Substitutions in a minibinder against an Acetobacteraceae phasin

This site on a phasin protein from Acetobacteraceae poses a problem of mixed chemistry. Its helices present leucine, isoleucine and methionine beside glycines that leave the backbone exposed, with charges of both signs nearby. A binder, here an 88-residue helical minibinder, has to cover nonpolar surface without stranding polar groups away from water.

Target sequence: MSRSPAADLAPLIKLLQAGVPPARAAAEFSRVLAIWTAELKDDGEQLQERLSGLAEQMTTGIEEMHEGIAEASDKGKPTLRRILATHEAVLDEVRKAQGAG

Starting binder sequence: MSRREKVRKLVDKVLEKYKGKLDLESVREAIREIAREVLKEENDIQVAAYRVFSRFADLYEEAGGDLSFDEIYDLIFEEFFEVREEME

Here is the predicted structure of the unmutated complex.
């Protein structure tokens, strides 16, 4: 239990920012979730706190992405929407994990 | 001057230096030069990359570059991430 949650998330954050296909990012979230679930098997409250923090962080990031898309040229919007779609797919998975537990 | 105008001028300045150099290595170097300046004022790589991408991709296309907009974003993100690591 000595690793920080931020260190666990760093690979996922990089994939999100790169806009990899949603399935690849979702797989990395599943890996983080498995690690956290094992580490916190007797502390569901802390697991939910970590999931809530991630969901809040991602929601804020998605709001910023909408602003960036609005400022982008029409030719650039599809690329930026790809990045957004990766984030939305993972946030959906985060919220499912919150509801499962 | 707005943050968007500052980024636009920086991208224009750097790409003028690399005008006529559309090979991948030159594109990466231009992106790294931009990153060194932008990331001094913006810690969030995603925000920084979005702002730079909007201007950079348009100018690259106008110059006759054949990388797609997705490929340009991927290069910008990769180089910005690497530059930020070096600055730490």
């Amino acid at each position: 239990m000595s690793r920080s949650p931020a260190a666990d998330l760093a690979p996922l954050i990089k994939l999100l920012q790169a806009g990899v296909p949603p399935a690849r990012a979702a797989a990395e979230f599943s890996r983080v979730l498995a690690i956290w679930t094992a580490e916190l098997k007797d502390d569901g409250e802390q697991l939910q706190e970590r999931l809530s923090g991630l969901a809040e962080q991602m929601t804020t990031g998605i709001e910023e992405m909408h602003e960036g898309i609005a400022e982008a040229s029409d030719k650039g919007k599809p690329t930026l929407r790809r990045i957004l779609a990766t984030h939305e797919a993972v946030l959906d998975e985060v919220r499912k994990a919150q509801g499962a537990g | 001057m707005s943050r968007r105008e500052k980024v636009r001028k920086l991208v224009d300045k750097v790409l003028e230096k690399y005008k006529g150099k559309l090979d991948l290595e030159s594109v990466r170097e231009a992106i790294r030069e931009i990153a060194r300046e932008v990331l001094k004022e913006e810690n969030d790589i995603q925000v920084a990359a979005y702002r730079v991408f909007s201007r950079f991709a348009d100018l690259y296309e106008e110059a006759g570059g054949d990388l797609s907009f997705d490929e340009i974003y991927d290069l910008i993100f990769e180089e910005f991430f690497e530059v930020r690591e070096e600055m730490e």

All structures, and all judgments of whether binding rises, falls or holds, are computed rather than measured. Each round is compared with the parent sequence, the best design up to that point. Residues belong to the binder unless labelled as the target's.

Round 1 tests Phe53Val + Asp74Ile. Phe53 rests against target Gly76, Thr79 and Leu80, and Asp74 forms a salt bridge with target Arg82. The pair is predicted to make the binder stick less tightly, so the parent stays. No reliable bound structure emerges, but losing either the ring or the charge could be responsible.

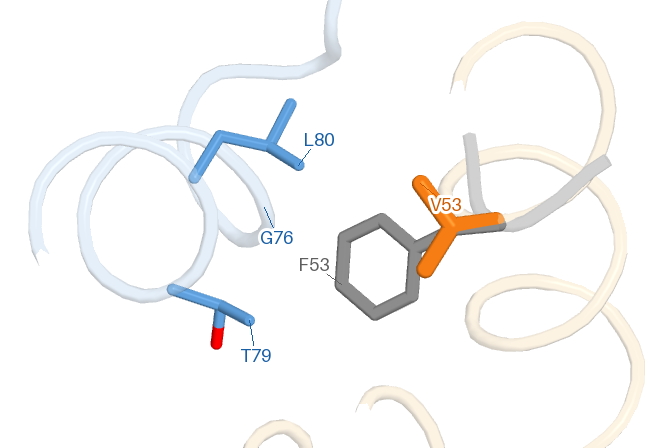
Phe53Val, overlaid on the parent's pose, with the old side chain gray, the new one orange and target Gly76, Thr79 and Leu80 blue. Each close-up shows one of several predicted models, with close polar atoms joined by dashes; the text counts only contacts that most of the models share.

Round 2 tests Tyr50Phe + Phe53Trp. Tyr50 contacts target Met65, Gly68, Leu80 and Ile83 and hydrogen-bonds to the backbone of that leucine, which Phe53 also touches. Modelling estimates that the pair diminishes binding. The variant cannot be placed with confidence; the missing hydroxyl or the bulkier indole may be at fault.

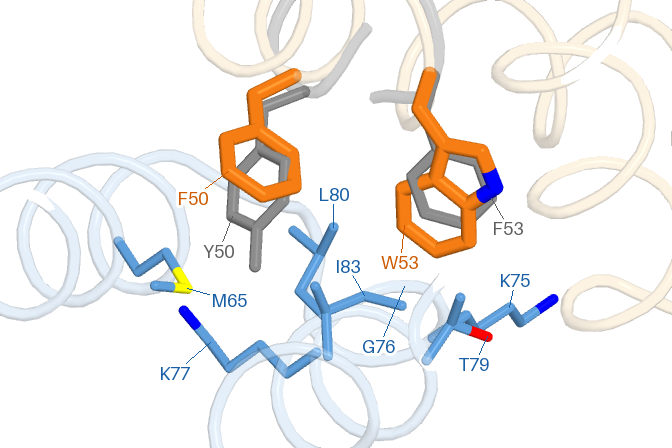
Tyr50Phe + Phe53Trp, overlaid on the parent's pose, near target Met65, Gly76, Leu80 and Ile83.

Round 3 tests Asp70Arg + Asp74Arg. Both aspartates pair with target Arg82, and Asp70 also hydrogen-bonds to target Thr79. The substitutions push predicted binding sharply downward. No dependable pose results, plausibly because two positive charges now face the target's arginine.

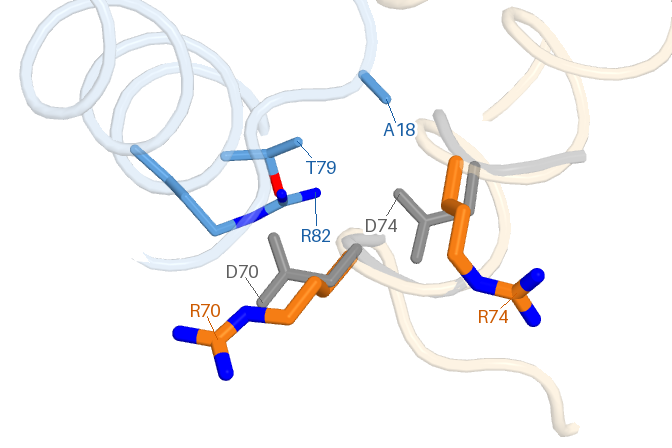
Asp70Arg + Asp74Arg, overlaid on the parent's pose, near target Ala18, Thr79 and Arg82.

Round 4 tests Asp70Glu alone, lengthening the side chain that engages target Thr79 and Arg82. Computed binding is lower, and the bound arrangement is uncertain. Since the charge is preserved, the position probably depends on the shorter reach of aspartate.

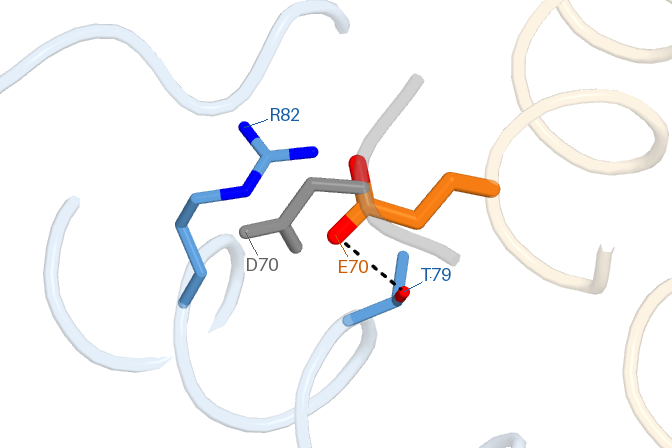
Asp70Glu beside target Thr79 and Arg82.

Round 5 tests Val47Lys + Asp70Ser. Val47 only grazes target Glu64, whereas Asp70 holds target Thr79 and Arg82. In the parent sequence, the pair appears unfavorable to predicted binding. No convincing complex is obtained. Serine cannot form the salt bridge, although the lysine may also contribute.

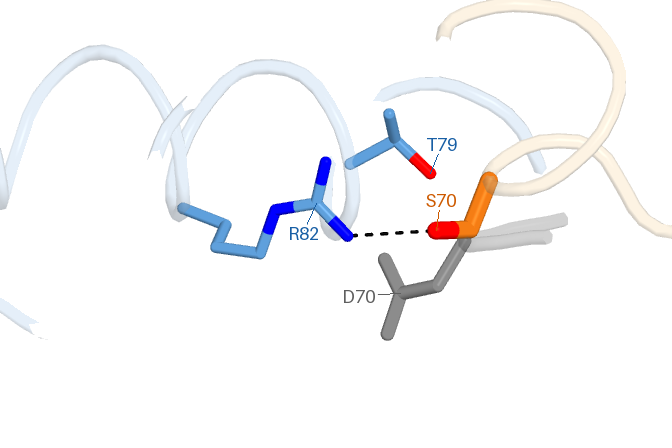
Asp70Ser beside target Thr79 and Arg82.

Round 6 tests Ala49Ile + Phe69Tyr. Ala49 has no consistent target contact, and Phe69 lies against target Lys75 and Gly76. The binder is predicted to stick more tightly, and this variant becomes the parent sequence. Tyr69 keeps the same partners, Ile49 gains none, and Tyr50 loses its hydrogen bond, so the contacts do not explain the gain.

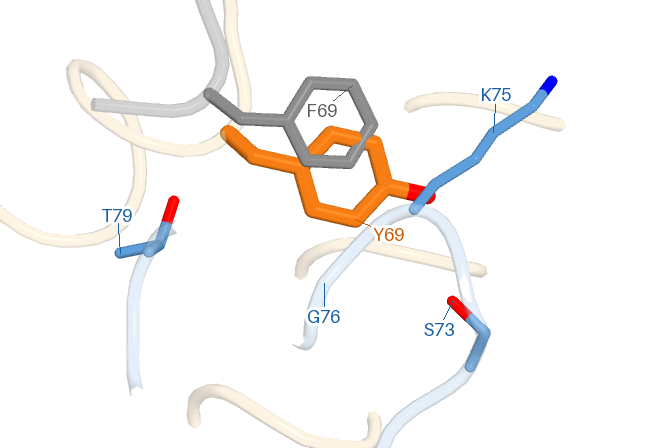
Phe69Tyr beside target Ser73, Lys75, Gly76 and Thr79.

Round 7 tests Ser54Tyr + Asp74Trp. Ser54 brushes target Ala72 and Leu80, and Asp74 now only just reaches target Arg82. Modelling estimates greatly diminished binding. Tyr54 meets target Glu71 and Ala72, Trp74 meets target Ala18, and the backbone hydrogen bond between Asp70 and target Thr79 disappears. The large rings may disturb how the helices seat.

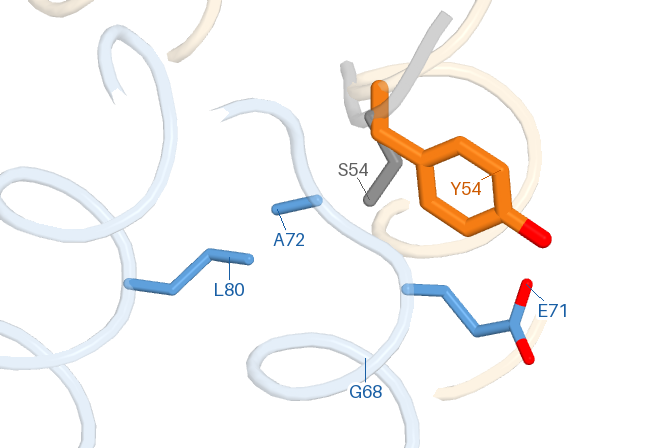
Ser54Tyr beside target Gly68, Glu71, Ala72 and Leu80.

Round 8 tests Glu61Tyr + Tyr73Asp. Glu61 pairs with target Lys75, while Tyr73 covers target Thr79 and Ile83 and hydrogen-bonds to the backbone of target Gln17. The pair drives predicted binding steeply downward, leaving no trustworthy pose. Removing a salt bridge and placing a carboxylate against nonpolar surface could both be costly.

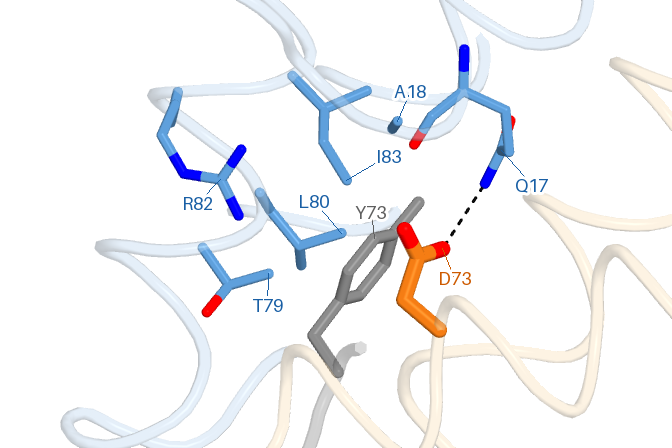
Tyr73Asp among target Gln17, Thr79, Leu80 and Ile83.

Round 9 tests Tyr73Thr alone, at the same contact with target Gln17, Thr79 and Ile83. Computed binding is far lower. Threonine scarcely reaches the latter two and loses the hydrogen bond, while Phe53 slips off target Gly76 and Thr79. New salt bridges from Arg4 and Arg8 do not compensate, suggesting that the tyrosine supports packing across this region.

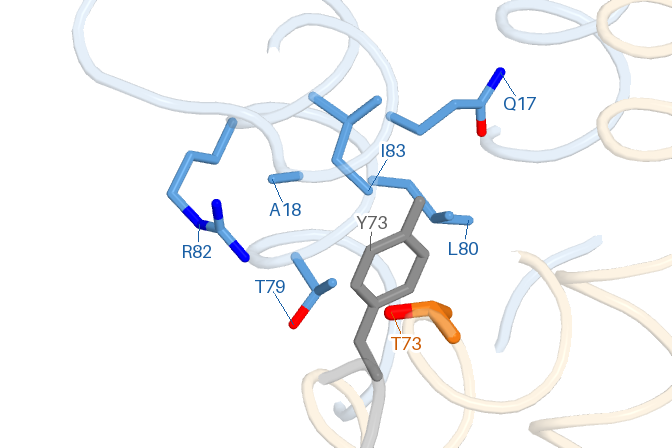
Tyr73Thr among target Gln17, Thr79, Leu80 and Ile83.

Round 10 tests Val47His + Asp58Phe. Val47 lightly touches target Glu64, and Asp58 hydrogen-bonds to target Ser73. The pair appears strongly unfavorable to modelled binding. His47 leans on target Glu64, but Phe58 finds no stable partner. Trading a hydrogen bond for an unused hydrophobic ring may account for part of the loss.

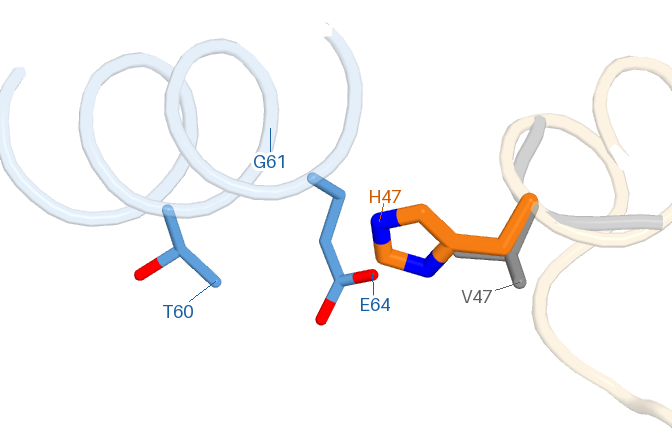
Val47His beside target Thr60, Gly61 and Glu64.

Round 11 tests Asp44Asn, at a loop residue with no persistent target contact. The substitution is predicted to tighten binding and is carried forward. Asn44 likewise has no steady partner, so direct contacts offer no explanation. Removing a negative charge may ease longer-range repulsion from acidic residues such as target Glu64.

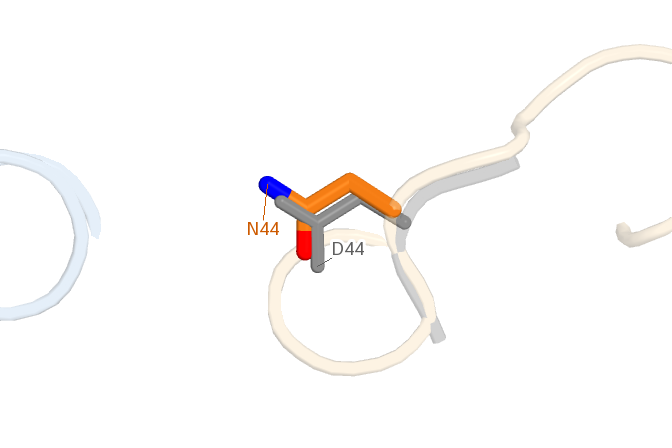
Asp44Asn, with no target residue close enough to draw.

Round 12 tests Tyr50Thr + Phe53Tyr. In this parent, Tyr50 contacts only target Met65, and Phe53 covers target Gly76, Thr79 and Leu80. Modelling estimates that the pair boosts binding, and both substitutions are kept. Thr50 fits against target Glu64, Met65 and Leu80, while Tyr53 retains the ring contacts and hydrogen-bonds to the backbone of target Gly76. Elsewhere, Asn44 bonds to the backbone of target Gln57 and Arg4 pairs with target Glu64, although Glu61 releases target Lys75. A smaller residue at 50 may let the helix settle, but its effect cannot be separated from that of Tyr53.

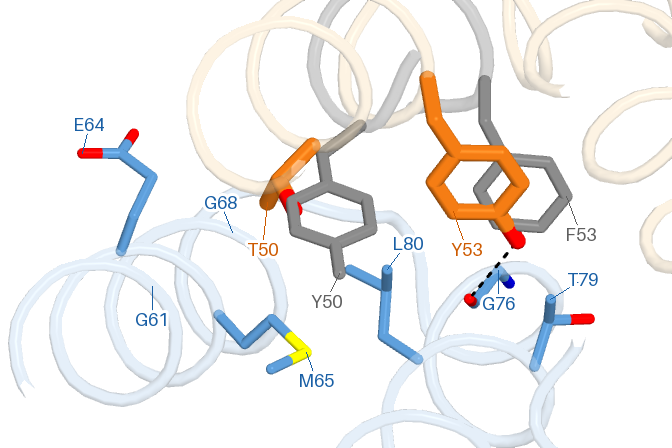
Tyr50Thr + Phe53Tyr near target Glu64, Met65, Gly76, Thr79 and Leu80.

Round 13 tests Ser54Val + Phe77Ala. Ser54 now hydrogen-bonds to the backbone of target Gly68 and touches target Glu71, while Phe77 rests on target Gln17. The pair pushes predicted binding upward and joins the parent sequence. Val54 sits against target Gly68 and Glu71, and Ala77 makes no lasting contact. Glu61 regains its salt bridge, and Tyr73 exchanges its hydrogen bond for contact with target Leu80. Valine plausibly fills the shallow space over the glycine, where tyrosine may be too large.

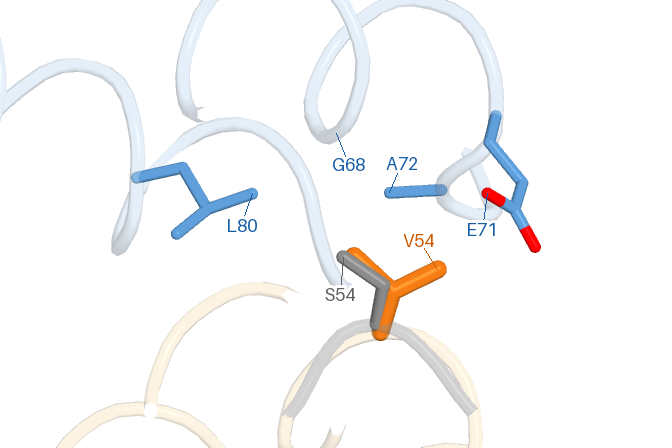
Ser54Val beside target Gly68, Glu71, Ala72 and Leu80.

Round 14 tests Asn44Thr + Val47Asn. Asn44 bonds to the backbone of target Gln57, and Val47 now lies against target Thr60 and Glu64. Computed binding is lower. Thr44 loses the bond, Asn47 keeps only target Glu64, and Gln46 loses its hydrogen bond to target His87. Either substitution could be loosening this end of the interface.

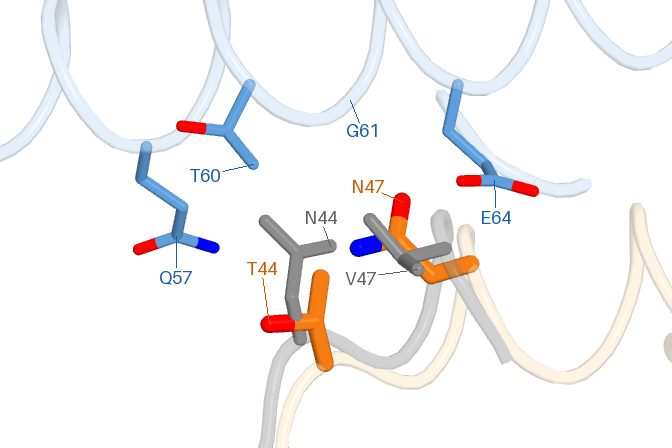
Asn44Thr + Val47Asn near target Gln57, Thr60, Gly61 and Glu64.

Round 15 tests Gln46Asp + Thr50Phe. Gln46 touches target Gly61 and Met65 and hydrogen-bonds to target His87, while Thr50 contacts target Glu64, Met65 and Leu80. The pair appears highly unfavorable to predicted binding. Asp46 bonds to target Gln17 and His87, and Phe50 spreads over target Gly61, Glu64, Met65 and Ile83. Neither position 50 nor Tyr73 still contacts target Leu80, so the ring may be shifting the binder.

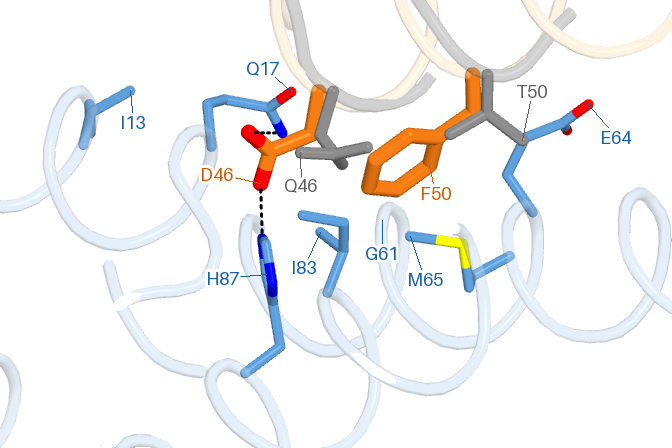
Gln46Asp + Thr50Phe near target Gln17, Glu64, Met65, Ile83 and His87.

Round 16 tests Gln46Asp + Tyr53Phe, replacing residues that hydrogen-bond to target His87 and the backbone of target Gly76, respectively. The binder is predicted to stick about as before, and the parent is retained. Asp46 keeps the histidine bond, and Phe53 keeps the ring contacts. The hydroxyl at 53 thus seems dispensable, and Thr50Phe becomes the likelier cause of the preceding loss.

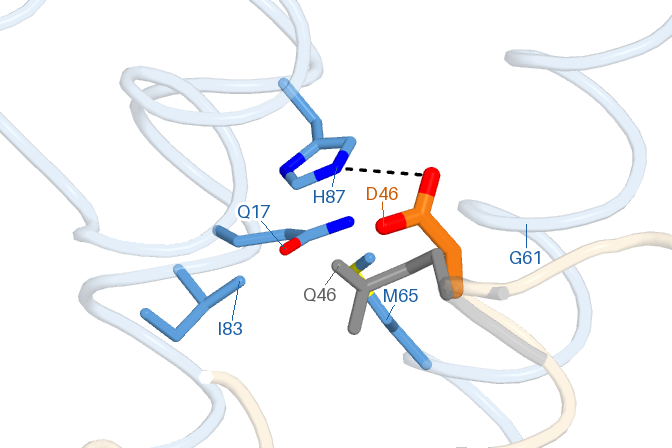
Gln46Asp beside target Gln17, Gly61, Met65 and His87.

Round 17 tests Val47His + Val54Tyr. Val47 contacts target Thr60 and Glu64, and Val54 contacts target Gly68 and Glu71. Modelling estimates much weaker binding. His47 adds a hydrogen bond to the backbone of target Thr60, and Tyr54 lies on target Glu71 and Ala72, but Arg8 and Glu61 lose salt bridges and Asn44 loses its hydrogen bond. As in rounds 7 and 10, rings may be too bulky at one or both positions.

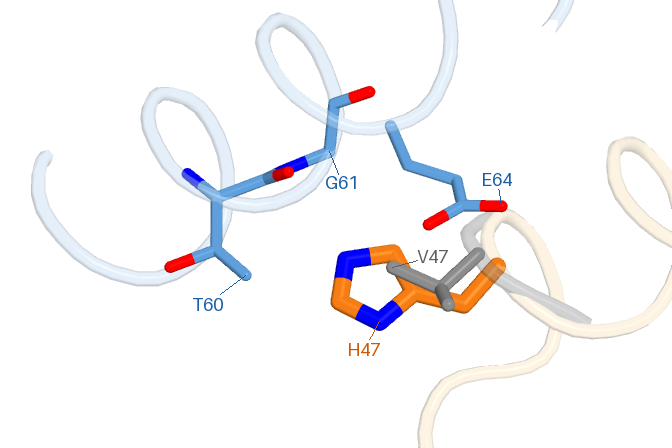
Val47His beside target Thr60, Gly61 and Glu64.

Round 18 tests Ile45Leu + Tyr53His. Ile45 skims target Ile13 and Gln17, while Tyr53 covers target Gly76, Thr79 and Leu80. The pair moves predicted binding in neither direction appreciably and is not adopted. Leu45 remains peripheral, and His53 keeps only target Leu80, suggesting that a smaller ring suffices in this parent.

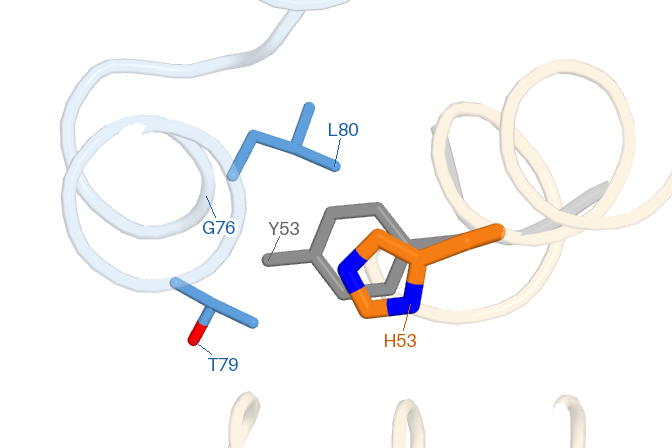
Tyr53His beside target Gly76, Thr79 and Leu80.

Round 19 tests Tyr69Ser + Phe81Leu. Tyr69 lies against target Lys75 and Gly76, and Phe81 against target Lys14. Computed binding is roughly steady, so the parent stays. Ser69 hydrogen-bonds to target Thr79 and the backbone of target Lys75, and Leu81 touches target Lys14 and Gln17. These contacts, with a restored salt bridge from Asp74, may offset the hydrogen bonds lost by Tyr53 and Asp58.

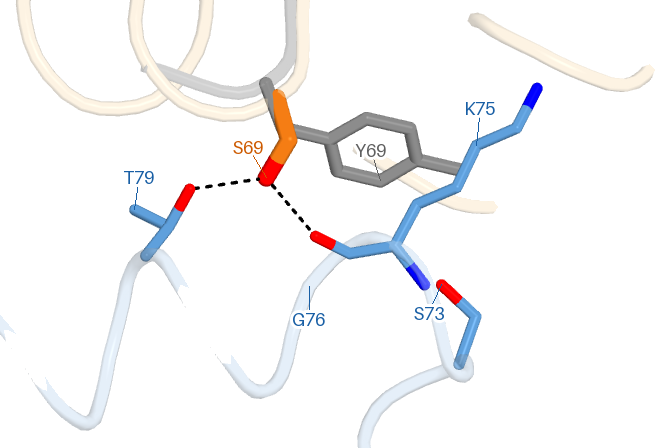
Tyr69Ser beside target Ser73, Lys75, Gly76 and Thr79.

The best design overall is that of round 13, carrying Asp44Asn + Ala49Ile + Tyr50Thr + Phe53Tyr + Ser54Val + Phe69Tyr + Phe77Ala. It is predicted to bind far better than the start, with a confidently modelled interface.

Final binder sequence: MSRREKVRKLVDKVLEKYKGKLDLESVREAIREIAREVLKEENNIQVAITRVYVRFADLYEEAGGDLSYDEIYDLIAEEFFEVREEME

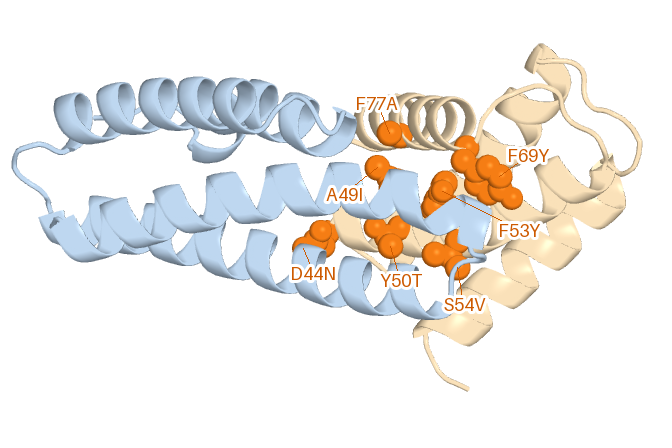
The final complex, with the target pale blue, the binder pale orange and side chains that differ from the start as orange spheres.

The predictions most directly favor aspartate at binder position 70, facing target Thr79 and Arg82, tyrosine at 73, over target Thr79, Leu80 and Ile83, and asparagine rather than aspartate at 44. Each preference rests on a single substitution. Paired substitutions suggest compact side chains along the target helix from Thr60 to Glu71, namely the binder's Val47, Thr50 and Val54, and a single aromatic ring at 53 against target Leu80.

Around this center, the favored design has hydrogen bonds from position 46 to target His87 and from Asp58 to target Ser73. Its charges are also complementary, with Arg4 and Arg51 facing target Glu64, Arg8 facing target Glu71, and Glu61 facing target Lys75. Positions 45, 69, 77 and 81 appear more tolerant. The predictions disfavor lengthening Asp70, shrinking Tyr73 and placing positive charges opposite target Arg82, and, less certainly, putting rings at 47, 50 or 54, even where they add contacts.